# Shaping a nanobody against a RidA family protein

The surface our nanobody covered was mostly loops. A glycine-rich stretch ran past a tyrosine into a helix carrying valine and phenylalanine, and two arginines stood nearby, one on a strand and one on a separate loop. This patch belonged to our target, a RidA family protein from Pseudomonadota.

The target sequence: MTLTTKVKISSGGAYESVFGYSRAVKADNQLHISGTCATPDFEKADAYEQTKSIMNTIASVIQQADMEMEDVVRTVVYVRDINDAEKVAKAHLETFGTIRPASTIVQVDSMLRTWQRVEIETYAIR

The starting nanobody: EVQLVESGGGLVQPGRSLTLSCAASGFDDDDNDMGWYRQAPGKQRELVALIIIGLTDYADSVKGRFTISRDNAKNSIYLQMNSLRPEDTALYYCAKLRPDEFTPPEYAAAYWGQGTQVTVSS

A model of the two together, with the target as the first chain:
């Protein structure tokens, strides 16, 4: 029987205690990053800029996990409006153009805040 | 103009109950994230209870004794305080929160009320 080592990465934010979640969990060599939206500074930004905010957060979490963006193997992209897919794809390409993770993009009816246009789950393995 | 008006404070004996109310107005966003904080004489203001995205959480010192609730129709929150203790004596503040993924709940308040005094004394 092999015990899996799990390390929880916290952002310290107010949602973690009310929802009971971590910013990310590293289980052995796998990193599971929680669904990520843009920071509130981007409340009035379009989907391209919101996705750039998300990518900055993802990069920070990956660095905290002692991993690299090249370790990303999957993104799952949720959009409020599928017509934003072109803008999201532009930012995604800028970040992952050489890394080329498996990816899903789908429209959803809502996210936690009405201003949020994009939410991304990210998975990494080294 | 954002306004938060607390009421319901008073002097009560230990073991008794008290309900605080906070009426909110002047907000122009959809978020109704709110909390109760308190400040005892000579101490830092501390989080008591919060509602964020419809979910509640409490400081350990009040868990099981205090209940936060919200009436969206009246744009109000309440703090039901049961089994009151002398250490609950404080000025209680209602707050409108602007939480995010990175700001601890102790620092999530963006707007404050004037406070309502609760004194628990035998």

Every structure here was computed, and each mutation's effect was inferred from the predicted interface, not measured. Numbering runs sequentially along each chain and follows no antibody scheme.

At the start, the binder's CDR1 paired Asp31 and Asp33 with target Arg113. CDR2 laid Ile52, Ile53 and Leu55 across target Tyr15, Val18, Phe19 and Leu112. In CDR3, Glu101 made a salt bridge with target Arg23, and Phe102 rested alongside. Let us compare each design with the best one preceding it, which we will call the reference.

## T103H

Thr103, in the binder's CDR3, shared a backbone hydrogen bond with target Ala14. With histidine in its place, the predicted hold on the target stayed about the same, and the reference stood. The bond survived, as one might expect when it needs no side chain. A new salt bridge between binder Arg98 and target Glu43 brought no evident benefit.

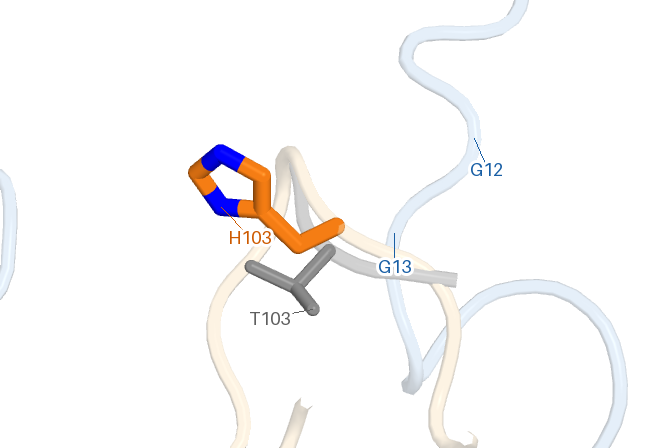
T103H beside target Gly12 and Gly13, with the old side chain gray, the new one orange and target residues blue. Here and below, any dashes link polar atoms that lie close in one sampled model; only those that persist from model to model count as bonds in the text.

## G54D

Gly54, in the binder's CDR2, had no lasting contact with the target. So, the G54D variant versus the reference: they were predicted to bind about equally, and the mutation was set aside. The aspartate found no partner either, which probably explains the tie.

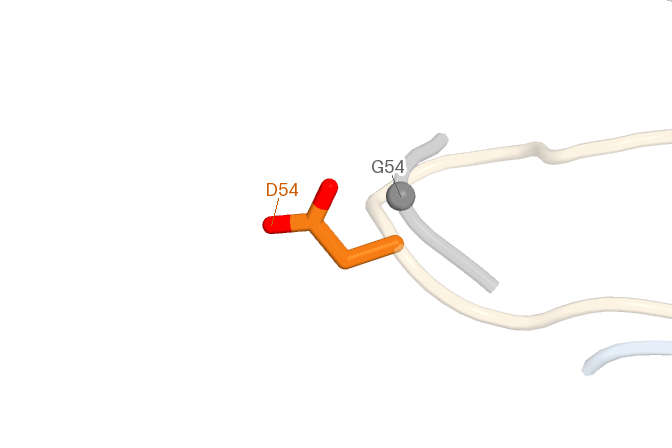
G54D, with no target residue near enough to draw.

## P104L

Binder Pro104 only grazed target Gly12. Introducing P104L lowered predicted binding. The nanobody could no longer be placed reliably, and so faint a contact hardly explains that. Proline restricts the backbone, so it may have been holding CDR3 in shape.

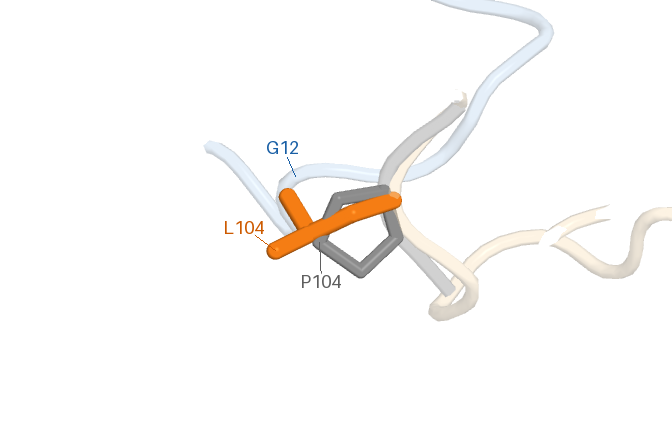
P104L beside target Gly12.

## I53L and P105E

Binder Ile53 lay against target Tyr15 and Leu112, and binder Pro105 against target Ala14. Summary for I53L with P105E: a predicted setback. No dependable binding arrangement emerged. The altered branching in CDR2 or the loss of a CDR3 proline could have been responsible, and we cannot separate them.

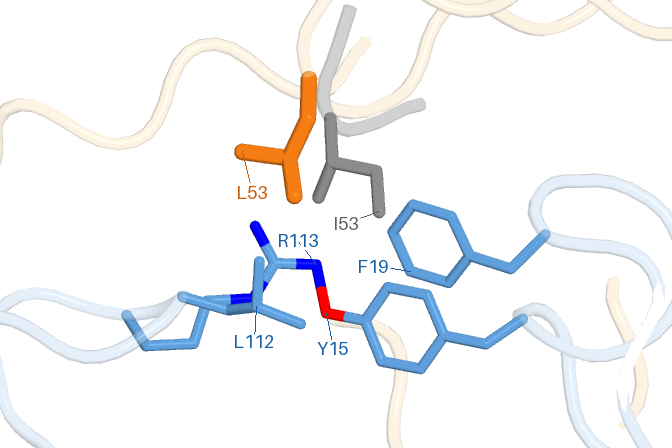
I53L among target Tyr15, Phe19, Leu112 and Arg113.

## D100L and E101S

Binder Asp100 rested on target Pro40. Its neighbor Glu101 paired with target Arg23, touched Tyr15 and made backbone hydrogen bonds to Ser11 and Gly13. With D100L and E101S present, the modelled hold loosened greatly, leaving the binder's position uncertain. Serine is too short to replace glutamate and lacks its charge, a plausible cause, although two acids disappeared together.

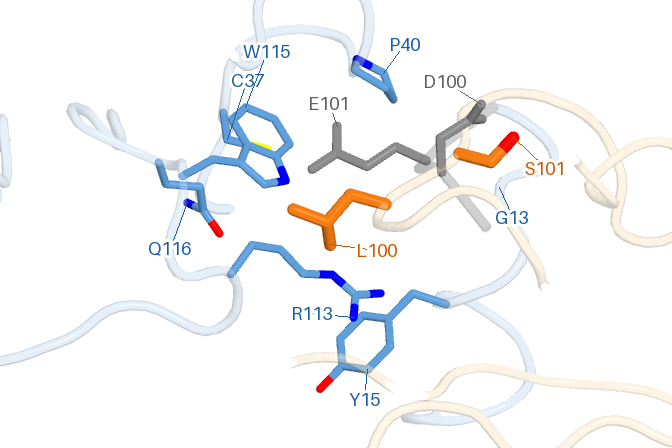
E101S and D100L, with target residues including Gly13, Tyr15, Pro40 and Arg113.

## I52L, P99G and T103V

Binder Ile52 touched target Tyr15 and Val18, binder Pro99 leaned on the same tyrosine, and binder Thr103 had its backbone bond to target Ala14. So, this triple variant versus the reference: the variant was predicted to bind tighter, and it became the new reference.

Leu52 now lay against target Ala14 and Tyr15, while Gly99 and Val103 only brushed the target. Notice what happened around Tyr15: it gained hydrogen bonds from binder Asp33 and the Ile53 backbone, plus contact with Leu55. Meanwhile, binder Asp31 lost its salt bridge, and Asp57 its hydrogen bond to target Ser17. Perhaps the mutations let the tyrosine settle between CDR1 and CDR2, but none can take individual credit.

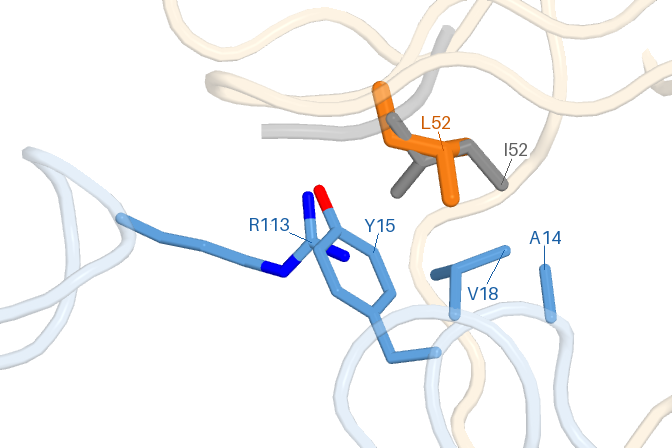
I52L with target Ala14, Tyr15, Val18 and Arg113.

## L52I and E101P

In this reference, binder Leu52 touched target Ala14 and Tyr15, while binder Glu101 bonded to target Ser11, Gly13, Tyr21 and Arg23. Introducing L52I and E101P sharply lowered predicted binding, and no trustworthy complex formed. Isoleucine had been tolerated at the start, so suspicion falls on the proline, which lacks both the charge and a backbone NH.

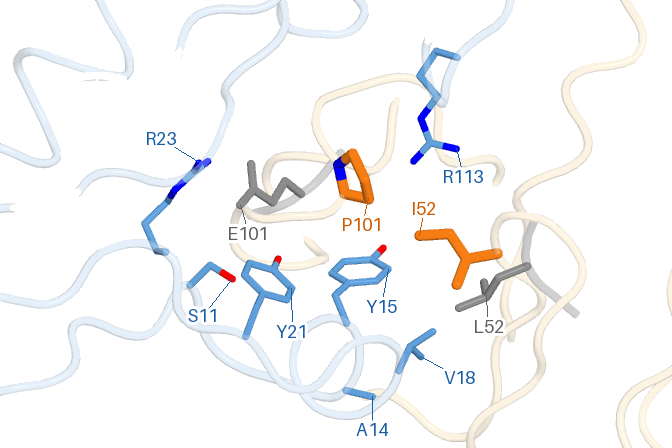
E101P and L52I, with target residues including Ser11, Tyr15, Tyr21 and Arg23.

## D57F and E101W

Binder Asp57 sat against target Val18, and binder Glu101 held the polar network we just saw. Summary for D57F with E101W: a large predicted setback, with no clear placement of the binder. A bulky, uncharged tryptophan probably could not sustain that network, though D57F may have contributed.

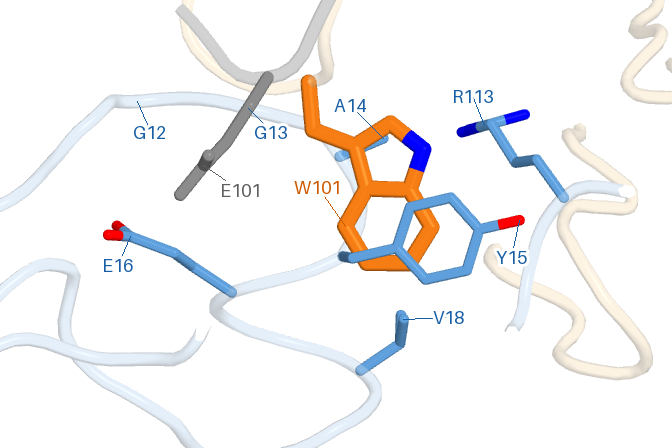
E101W laid onto the earlier design's pose, near target Gly13, Tyr15, Glu16 and Arg113.

## D100M

Binder Asp100 touched only target Pro40. Once methionine replaced it, the predicted hold loosened.

Met100 met target Ala14 and Tyr15, and new salt bridges appeared elsewhere. But binder Glu101 lost its packing against target Ser11 and its backbone bond to Gly13, and binder Leu52 left target Ala14. The added contacts apparently did not pay for disturbing the existing ones.

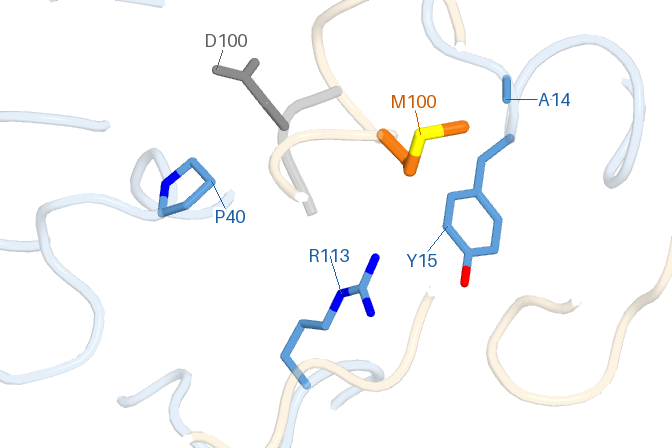
D100M with target Ala14, Tyr15, Pro40 and Arg113.

## F102N

Binder Phe102 lay across target Ser11, Arg23 and Thr57. So, F102N versus the reference: the variant was predicted to bind more weakly. Asparagine reached only Ser11, and binder Glu101 lost its packing there and its hydrogen bond to target Tyr21. The broad ring likely covered surface and braced its neighbor as a small amide could not.

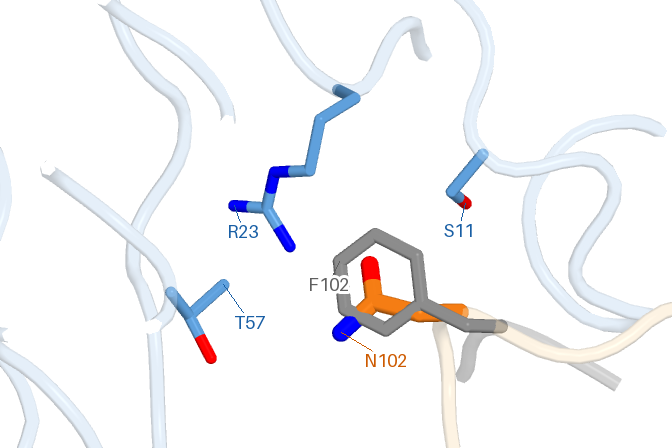
F102N with target Ser11, Arg23 and Thr57.

## G99N and D100T

Binder Gly99 skimmed target Pro40 and Arg113, and binder Asp100 rested on that proline. Introducing G99N and D100T reduced computed binding.

Asn99 took over Pro40, while Thr100 engaged target Ala14, Tyr15 and Arg113. Binder Glu101 gained contacts with Tyr15 and Arg113 too, but gave up bonds to target Gly13 and Tyr21 and packing against Ser11. Again, unseating this glutamate may have been the cost.

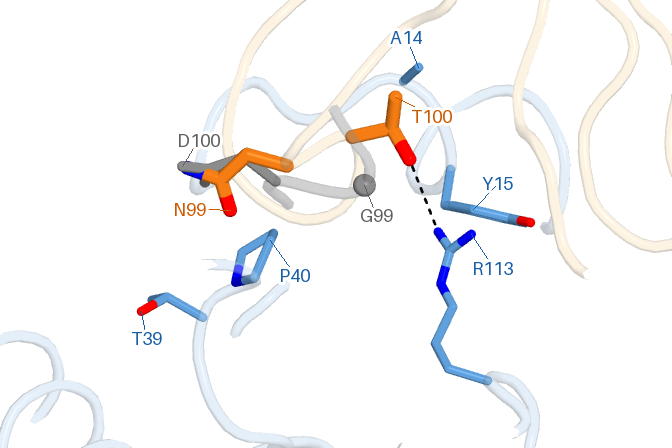
D100T and G99N with target Ala14, Tyr15, Thr39, Pro40 and Arg113.

## D100W

Here binder Asp100, against target Pro40, became tryptophan. Summary for D100W: a predicted setback. The large ring made no persistent contact. Since methionine had also fared worse, aspartate's small size or charge may suit this loop, although the contacts alone do not establish why.

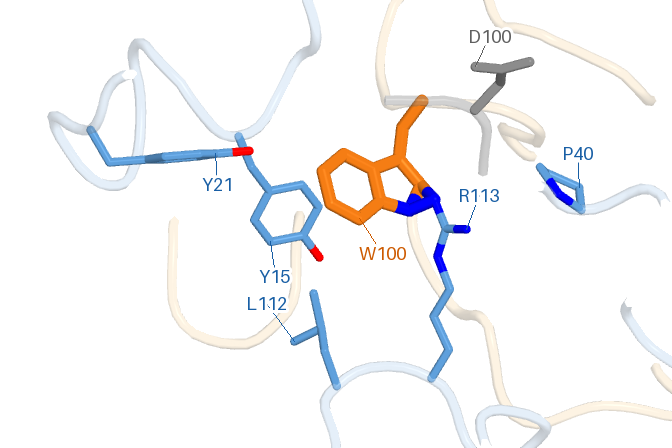
D100W with target Tyr15, Tyr21, Pro40, Leu112 and Arg113.

## D33E and L55P

Binder Asp33 bonded to target Tyr15 and Arg113, while binder Leu55 covered target Tyr15, Val18 and Phe19. With D33E and L55P present, the expected hold was about unchanged, and neither was carried forward. Both replacements kept those contacts, presumably because one was still an acid and the other still nonpolar.

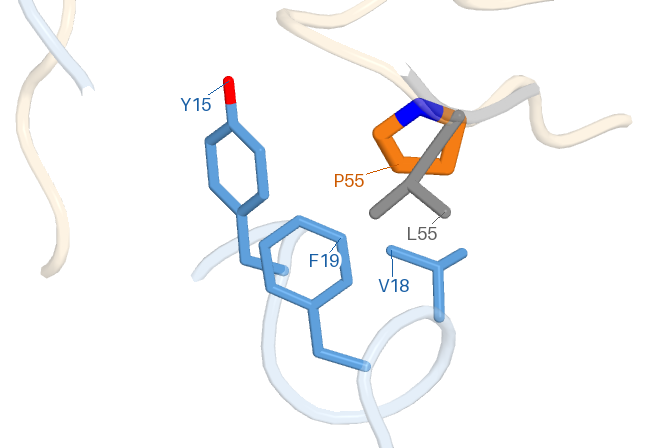
L55P against target Tyr15, Val18 and Phe19.

## D29F

Asp29, in the binder's CDR1, had no regular partner on the target. So, D29F versus the reference: the variant was predicted to bind tighter, and it took over as reference. Phenylalanine had no regular partner either, so the contacts do not explain the gain. An effect on the shape or charge of this very acidic loop is only a guess.

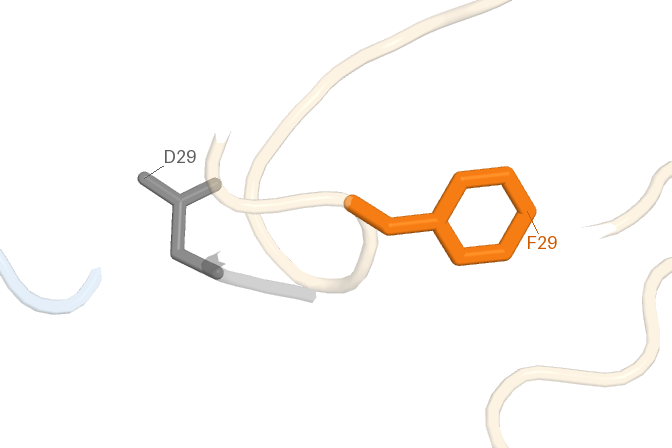
D29F, with the old binder laid onto the new pose and no target residue near enough to draw.

## D33E, I53W and D100M

Binder Asp33 held target Tyr15 and Arg113. Binder Ile53 touched target Leu112 and Arg113, with its backbone bonded to Tyr15, and binder Asp100 now just grazed target Pro40. Introducing D33E, I53W and D100M greatly lowered predicted binding and left the complex ill defined. D33E had been tolerated alongside L55P, whereas D100M had hurt alone. Tryptophan may have added crowding, but it was not tested separately.

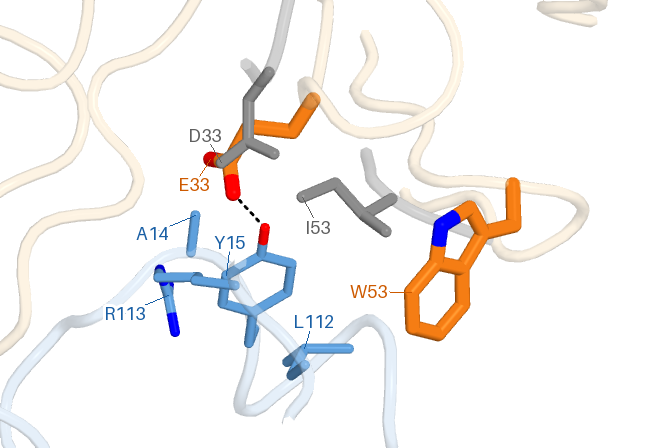
D33E and I53W with target Ala14, Tyr15, Leu112 and Arg113.

## D33W, D100W and F102Y

The binder's Asp33 and Asp100 had those same partners, and its Phe102 covered target Ser11, Arg23 and Thr57. Summary for D33W, D100W and F102Y: a major predicted setback, with no reliable interface to inspect. Removing the acid that paired with target Arg113 plausibly compounded the penalty seen for D100W. The tyrosine's own effect remained unknown.

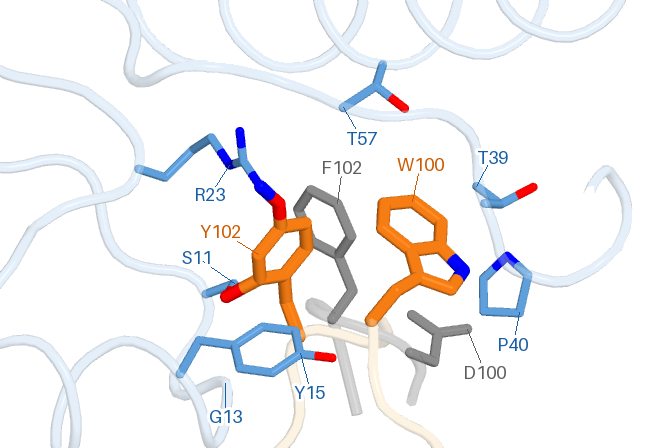
F102Y and D100W, with target residues including Ser11, Arg23, Pro40 and Thr57.

## I53F and G54D

The side chain of binder Ile53 met target Leu112 and Arg113, while binder Gly54 stayed clear. With I53F and G54D present, the predicted hold tightened, and both were kept.

Phe53 retained those partners and also lay against target Tyr15 and Phe19. Binder Leu55 left Tyr15, while binder Asp100 and Glu101 gained packing against target Pro40 and Tyr21, respectively. Asp54 still had no stable contact and had been neutral alone in an earlier background. The likelier explanation is therefore a flat ring fitting among the target's aromatic and aliphatic side chains.

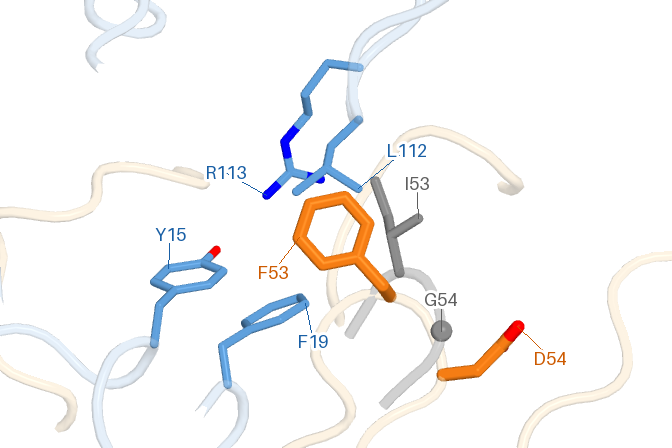
I53F and G54D with target Tyr15, Phe19, Leu112 and Arg113.

## What this target wants

That last design was the best overall, with a confidently modelled interface and far better predicted binding than the start. It carried D29F, I52L, I53F, G54D, P99G and T103V.

Its sequence: EVQLVESGGGLVQPGRSLTLSCAASGFDFDDNDMGWYRQAPGKQRELVALILFDLTDYADSVKGRFTISRDNAKNSIYLQMNSLRPEDTALYYCAKLRGDEFVPPEYAAAYWGQGTQVTVSS

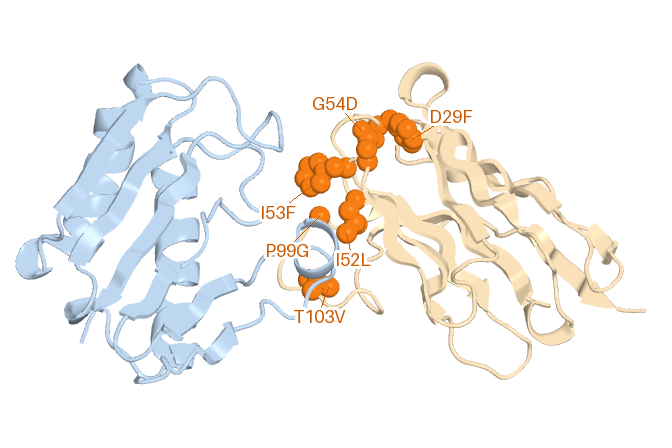
The whole final complex, with the target pale blue, the binder pale orange and side chains that differ from the start as orange spheres.

The predictions favor a nonpolar CDR2 over target Tyr15, Val18, Phe19 and Leu112. That meant leucine at binder position 52, phenylalanine at 53, and leucine or possibly proline at 55. They also favor an acid for each target arginine: aspartate or glutamate at binder position 33 for Arg113, and binder Glu101 for Arg23, with its hydrogen bonds to target Ser11, Gly13 and Tyr21 intact.

Around that glutamate, the preferred binder kept Asp100, Phe102 and Pro104. Its Leu52, Gly99 and Val103 were supported only as a group, and Phe29 helped for reasons unseen.

The predictions argue against replacing binder Glu101, putting large nonpolar residues at 100, or trading the ring at 102 for a small polar group. Leucine and tryptophan at 53 deserve caution, though each came with other mutations. Finally, they do not reward new contacts for their own sake: designs that added some while unseating Glu101 were expected to bind more weakly.